Mutating a minibinder against a DNA ligase BRCT domain

The target is the BRCT domain of Chlamydia felis DNA ligase: RASASCQGKTFVITGSLEKMTRSEAEASIRNCGGKVGSSVSKSINYLVVGKDPGSKLKKAQELQIPILNESDLLKILYPN

The starting binder has 68 residues: SREKRIIDFFKELAKSKDSEYKYAGHVFLNGMGSIRFMVRTARELLPDVSEKELELIKKLRKAIREAQ

In silico complex, binder last:
């Protein structure tokens, strides 16, 4: 089972993921103790950026929200 | 059998230290995940994998899902 490293963290996913389906990514985040948000705000912890991320990437950069790609997320969900 | 070869492959992936391979193994064994990613992973890692064996990935994952 994935670690509790997501505990208390809110993730927003934008763009298309290559390896995970969106619903699998969301379920995995929740299973490790995280939350999934729908919009970028200063209260979220991470934006997960897939292909063609749209305006959410720019907003996250403006708010200085840490950016994760899919590989980064997988390392959190399935740590070594 | 071809089926056993495929199932054993994903069982070994689920034990991997590589996060992406571990994900692939776990989701296959739970009847989930992207077929495209699983096929790509098998092409990369299974020696001399045949197209028939790759076609079994989708069939077996579906069977695992339906057995749950």
């Amino acid at each position: 089972r994935a670690s509790a490293s997501c505990q208390g963290k809110t993730f927003v996913i934008t763009g298309s993921l290559e390896k995970m389906t969106r619903s699998e990514a969301e379920a995995s985040i929740r299973n490790c103790g995280g939350k999934v948000g729908s919009s970028v705000s200063k209260s979220i912890n991470y934006l997960v950026v897939g292909k063609d991320p749209g305006s959410k990437l720019k907003k996250a950069q403006e708010l200085q929200i840490p950016i994760l790609n899919e590989s980064d997320l997988l390392k959190i969900l399935y740590p070594n | 059998s071809r089926e056993k070869r495929i199932i054993d492959f994903f069982k070994e992936l689920a034990k991997s230290k590589d996060s992406e391979y571990k994900y692939a193994g776990h989701v296959f064994l739970n009847g989930m995940g992207s077929i495209r990613f699983m096929v790509r992973t098998a092409r990369e890692l299974l020696p001399d994998v045949s197209e028939k064996e790759l076609e079994l990935i989708k069939k077996l994952r579906k069977a695992i899902r339906e057995a749950q």

The target site combines nonpolar surface from Met20, Leu74 and Tyr78 with charged Glu18, Lys19, Glu24 and Lys75. The binder meets it with helix 2, the following loop and helix 3. Each effect described rests on a computed assessment of a predicted interface, so neither structures nor outcomes are measured. Every trial is compared with the parent sequence, the best design so far, which stays unchanged unless stated.

Problem 1. What does E20D, in helix 2, do?

Solution. Predicted affinity rises, and E20D is kept. Like the longer glutamate, Asp20 forms a salt bridge with target Lys19, hydrogen bonds to Ser71 and touches Leu74. Binder Arg40 loses both a salt bridge to target Glu18 and an unfavorable approach to Lys19. These contacts do not clearly explain the gain.

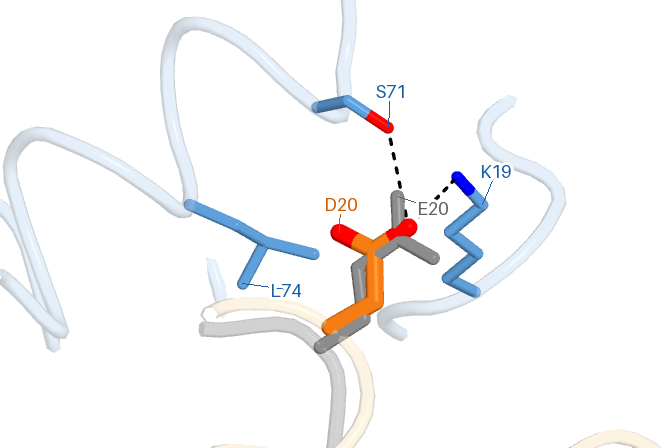
E20D, with the old side chain gray, the new one orange, and target Lys19, Ser71 and Leu74 blue. Throughout, dashed lines are the polar contacts of just the one model drawn; only those that persist from model to model count as bonds in the text.

Problem 2. What follows from K22Q in helix 2, S34N in the loop and F37Q in helix 3?

Solution. Predicted affinity falls sharply. In the parent sequence, Lys22 contacts target Tyr78 and hydrogen bonds to the Pro79 backbone, while binder Phe37 and, marginally, Ser34 meet target Lys19. The variant cannot be placed reliably, and no single mutation can be blamed.

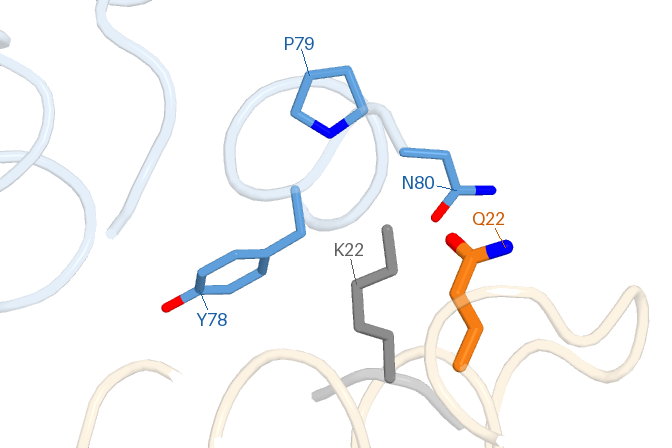
K22Q beside target Tyr78, Pro79 and Asn80.

Problem 3. How do Y23A in helix 2 and M32S in the loop fare?

Solution. They are predicted to diminish binding greatly, leaving the pose uncertain. Binder Tyr23 lies against target Lys19, Met20, Leu74 and Tyr78, hydrogen bonding to Glu24 and the Lys19 backbone. Alanine probably cannot replace it in this arrangement, though M32S may also contribute.

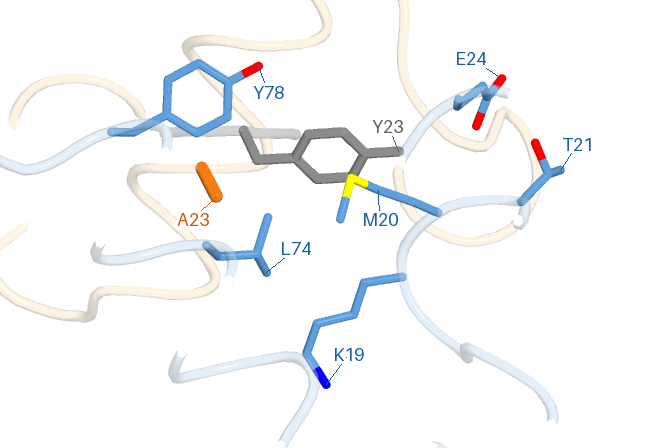
Y23A among target Lys19, Met20, Glu24, Leu74 and Tyr78.

Problem 4. What about Y23F alone?

Solution. Predicted affinity is far lower, with no dependable pose. Phenylalanine keeps the ring but lacks the hydroxyl, suggesting that the current binding arrangement relies on the hydrogen bonds of Tyr23.

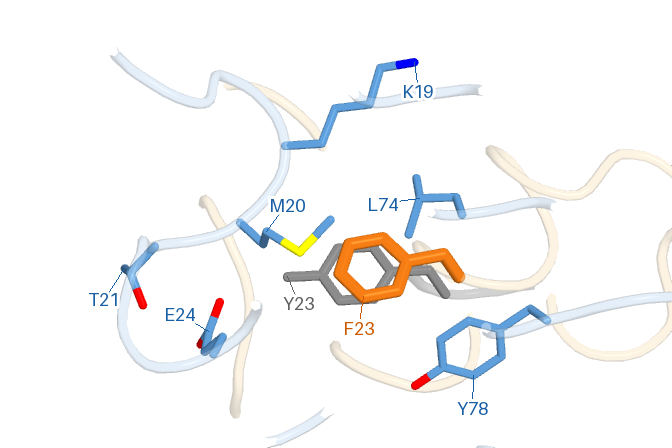
Y23F among target Lys19, Met20, Glu24, Leu74 and Tyr78.

Problem 5. What happens with K22Y and F37Y?

Solution. Predicted affinity falls steeply. A bulky ring replaces the flexible lysine beside target Tyr78, and the ring against target Lys19 gains a hydroxyl. Either might fit poorly, but the modelled complex is too uncertain to tell.

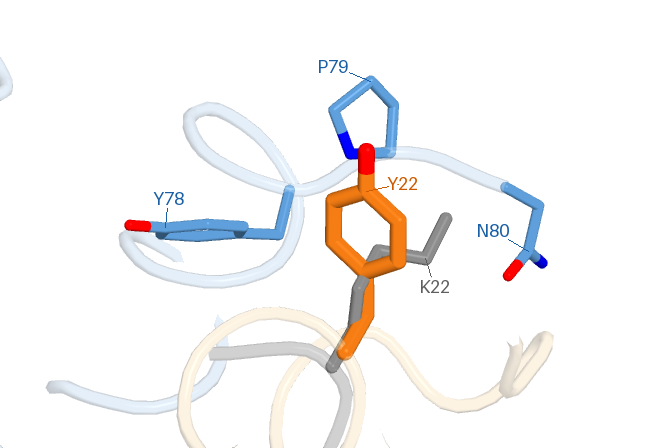
K22Y overlaid on the parent pose, near target Tyr78, Pro79 and Asn80.

Problem 6. How does K22R alone fare?

Solution. It is predicted to diminish binding severely, and no trustworthy pose emerges. Arginine preserves the charge, so positive charge alone seems insufficient beside target Tyr78 and Pro79 in this parent sequence.

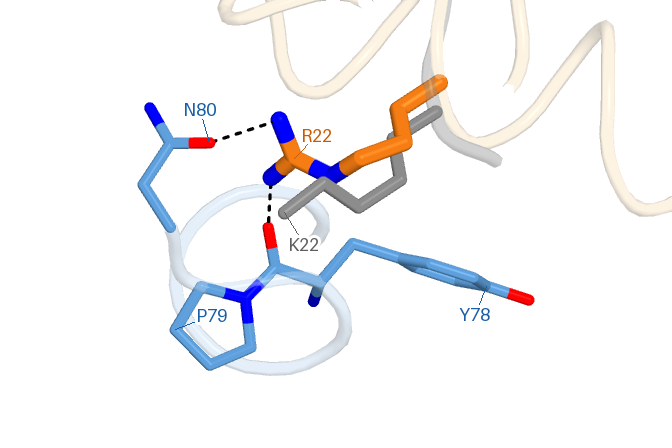
K22R beside target Tyr78, Pro79 and Asn80.

Problem 7. What do K22R, Y23G and M32S do together?

Solution. Predicted affinity is much lower, and the binder's placement is unclear. Glycine removes all the side-chain contacts of binder Tyr23 and may loosen helix 2, although its effect is not isolated.

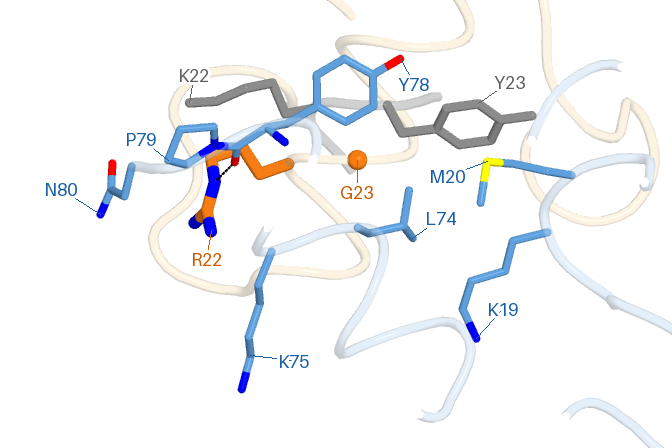
Y23G and K22R near target Lys19, Leu74, Tyr78 and Pro79.

Problem 8. What does M32S do by itself?

Solution. Predicted affinity falls heavily, without a reliable pose. Binder Met32 only grazes target Glu24, so its contacts do not explain the loss.

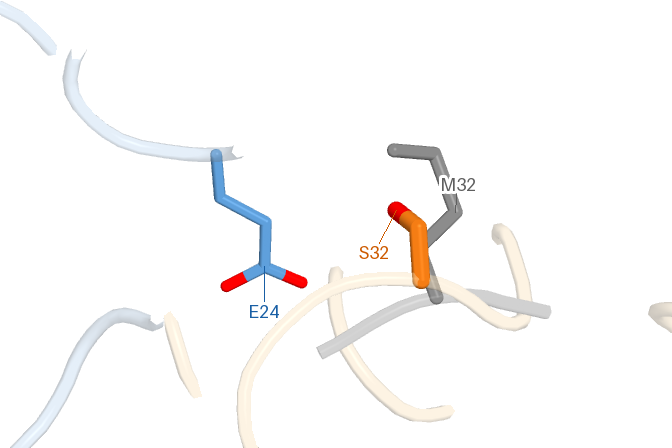
M32S overlaid on the parent pose, near target Glu24.

Problem 9. What follows from K17N in a loop, V27L in helix 2 and R61K in helix 4?

Solution. They are predicted to boost binding, and all three are carried forward. Where Val27 has no stable contact, the longer Leu27 reaches target Met20, Leu74 and Tyr78. Binder Lys61 gains a salt bridge with target Glu24, while position 17 loses a faint contact with Asn80. Added nonpolar burial and charge pairing may both help.

The pose also shifts. Binder Ser34 now hydrogen bonds to the target backbone at Glu18 and Lys19, and binder Ser19 loses its contacts with Leu74, Lys75 and Tyr78. Binder Lys22 and Tyr23 give up their hydrogen bonds, the first now touching target Asn80 and the second Leu74, Lys75 and Tyr78.

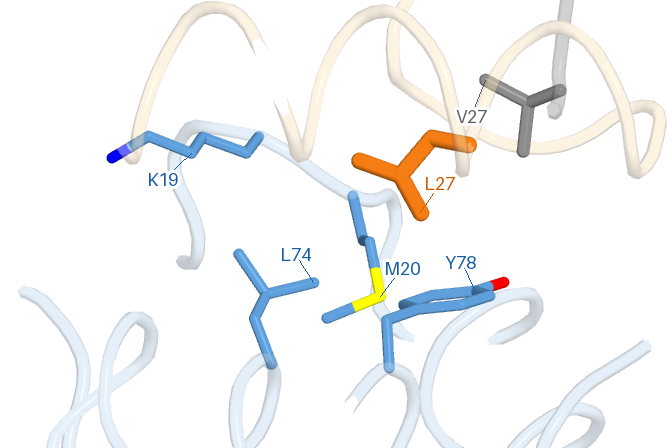
V27L among target Lys19, Met20, Leu74 and Tyr78.

Problem 10. How do L27Y, M32L and, in helix 4, R65E fare?

Solution. Predicted affinity is far lower, and the pose is unresolved. Tyrosine may be too large or polar for the nonpolar patch under binder Leu27. The mutations at Met32, against target Glu24, and Arg65, grazing target Ala27, could also matter.

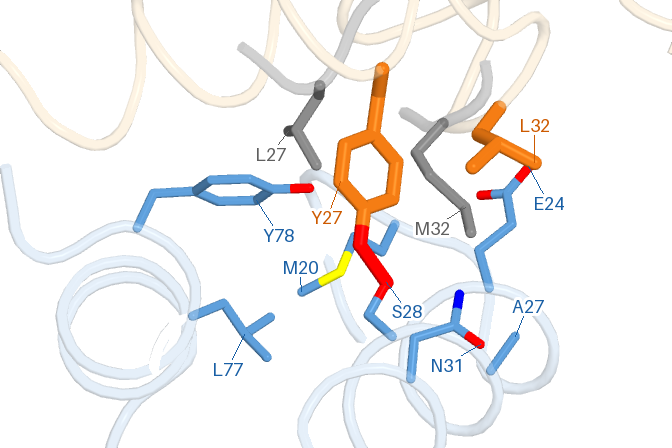
L27Y and M32L near target Met20, Glu24 and Tyr78.

Problem 11. What happens with Y23F, M32K and K61W?

Solution. Predicted affinity falls sharply. Tryptophan cannot reproduce the salt bridge from binder Lys61 to target Glu24, but with three mutations and no credible pose, the cause stays open.

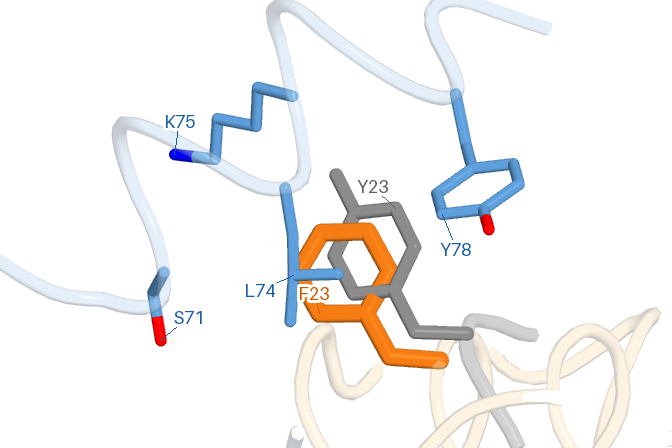
Y23F near target Ser71, Leu74, Lys75 and Tyr78.

Problem 12. What do K22R and Y23A do together?

Solution. Predicted affinity rises, and both join the parent sequence. Arg22 keeps the contact with target Asn80, adds Pro79 and hydrogen bonds to the Tyr78 backbone. Ala23 touches only target Leu74. Binder Ser19 regains target Lys75 and Asp20 its bond to Ser71, although Asp20 loses packing against Lys19, and Leu27 against Met20 and Leu74. Both mutations appear in earlier losses; the shifted pose plausibly makes the tyrosine dispensable and suits arginine's reach.

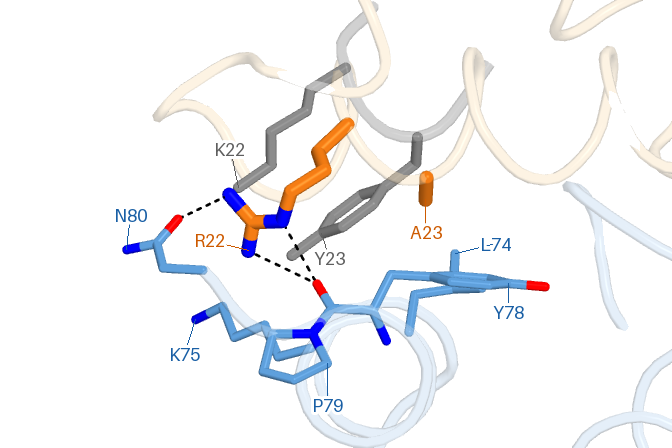
Y23A and K22R near target Leu74, Tyr78, Pro79 and Asn80.

Problem 13. What follows from R22K, M32F and F37M?

Solution. They are predicted to diminish binding greatly. Lys22 retains only target Asn80, Phe32 meets Glu24 and Ala27, and Met37 still touches Lys19. Hydrogen bonds vanish between binder position 22 and target Tyr78, Asp20 and Ser71, and Ser34 and Glu18, which may account for the loss.

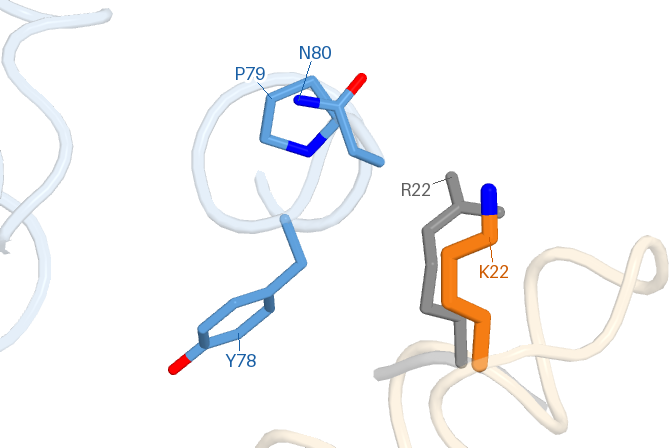
R22K beside target Tyr78, Pro79 and Asn80.

Problem 14. How do R22I and M32K fare?

Solution. Predicted affinity is much lower. Ile22 rests against target Tyr78 and Asn80, but its side chain cannot hydrogen bond. Lys32 keeps the contact with target Glu24, while binder Arg40 approaches the similarly charged Lys19. The missing bond and the repulsion are both plausible causes.

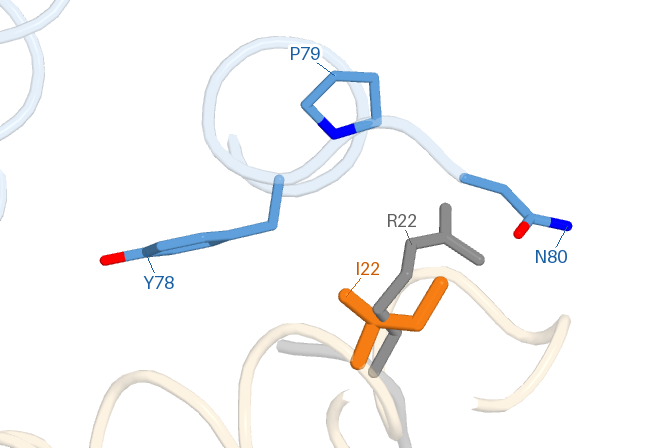
R22I beside target Tyr78, Pro79 and Asn80.

Problem 15. What does M32S do in the current parent sequence?

Solution. Predicted affinity is about unchanged, and Met32 stays. Serine touches target Glu24 as methionine does. In contrast to trial 8, a long side chain appears unnecessary here.

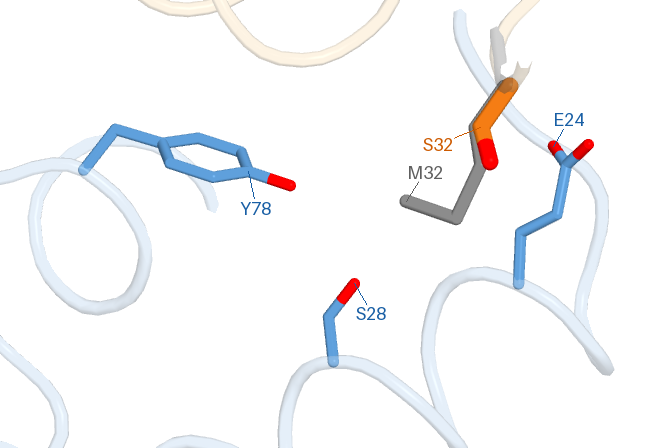
M32S near target Glu24, Ser28 and Tyr78.

Problem 16. What about M32S with I35S, in helix 3?

Solution. Predicted affinity holds roughly level, and neither is kept. Binder position 35 has no lasting target contact with either side chain, which probably explains the tolerance. Binder Ala23 picks up target Tyr78 without evident benefit.

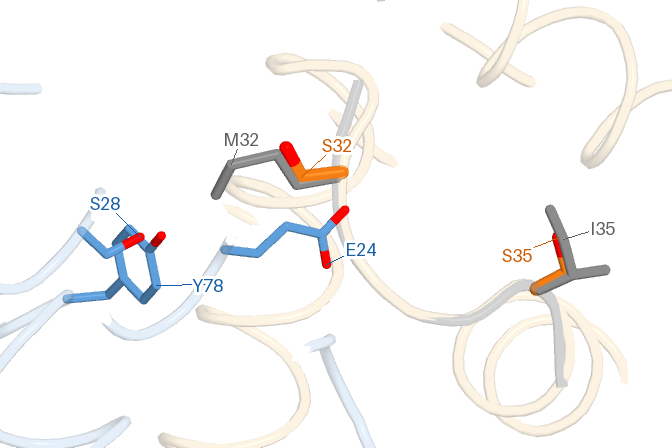
M32S and I35S with target Glu24, Ser28 and Tyr78.

Problem 17. What happens with D20A, L27V and F37H?

Solution. Predicted affinity falls steeply, leaving no reliable pose. Alanine removes the carboxylate that engages target Lys19 and Ser71, valine shortens the reach toward Tyr78, and histidine offers Lys19 a more polar ring. Any of these could contribute.

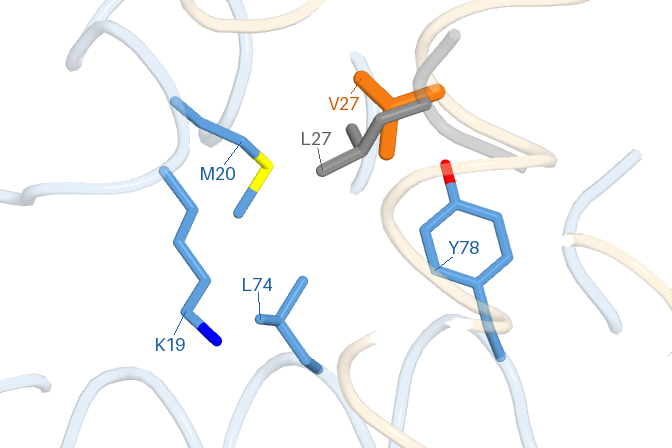
L27V among target Lys19, Met20, Leu74 and Tyr78.

Problem 18. What do S19E and N30H, both in helix 2, do?

Solution. Predicted affinity is far lower. Glu19 keeps serine's contact with target Lys75 and adds a salt bridge to it. His30 brushes target Tyr78, as Asn30 does, but loses a faint contact with Arg1. The contacts leave this loss unexplained.

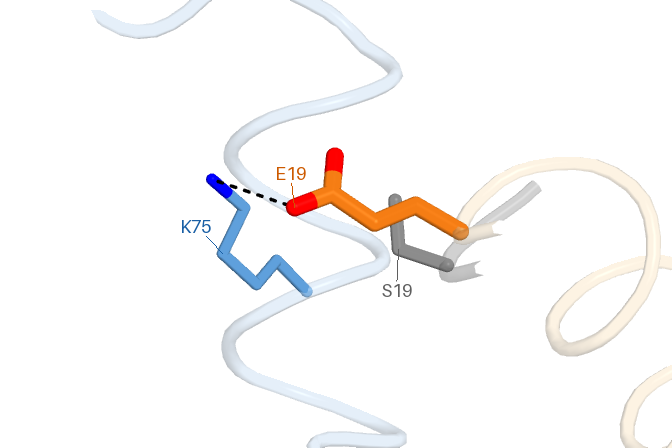
S19E beside target Lys75.

The best design comes from trial 12 and carries K17N, E20D, K22R, Y23A, V27L and R61K. It has a confidently modelled interface and far higher predicted affinity than the start: SREKRIIDFFKELAKSNDSDYRAAGHLFLNGMGSIRFMVRTARELLPDVSEKELELIKKLKKAIREAQ

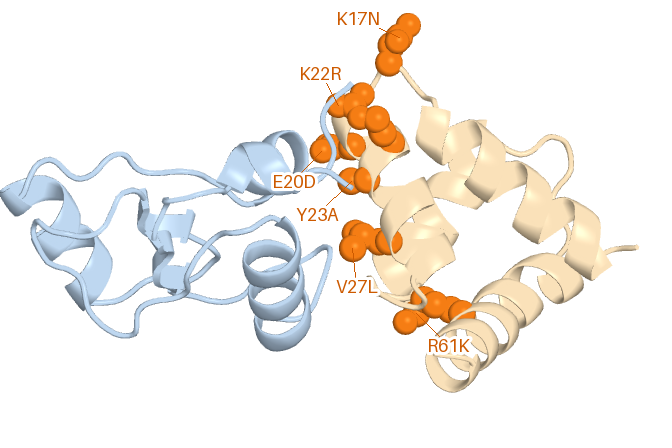
The final complex, with the target pale blue, the binder pale orange and side chains that differ from the start as orange spheres.

The predictions favor a helix 2 with two polar anchors: a short acid at binder position 20 for target Lys19 and Ser71, and arginine at 22 for the Tyr78 backbone, paired with a small Ala23 against target Leu74. Binder His26 and Leu27 cover target Tyr78, and Ser19 meets Lys75. In the binder loop, Gly33 hydrogen bonds to target Glu24 and Ser34 to the Glu18 and Lys19 backbone, while the nonpolar ring of binder Phe37 lies against Lys19. Positions 32 and 35 tolerate serine in the final design.

The predictions disfavor combinations that remove the acid at 20, replace Arg22, Leu27 or Phe37, or pair Glu19 with His30, although the individual effects are not isolated. These preferences appear to depend on the pose: the early arrangement favors Lys22, Tyr23 and Met32, so a mutation's predicted effect is worth reassessing once the binder shifts.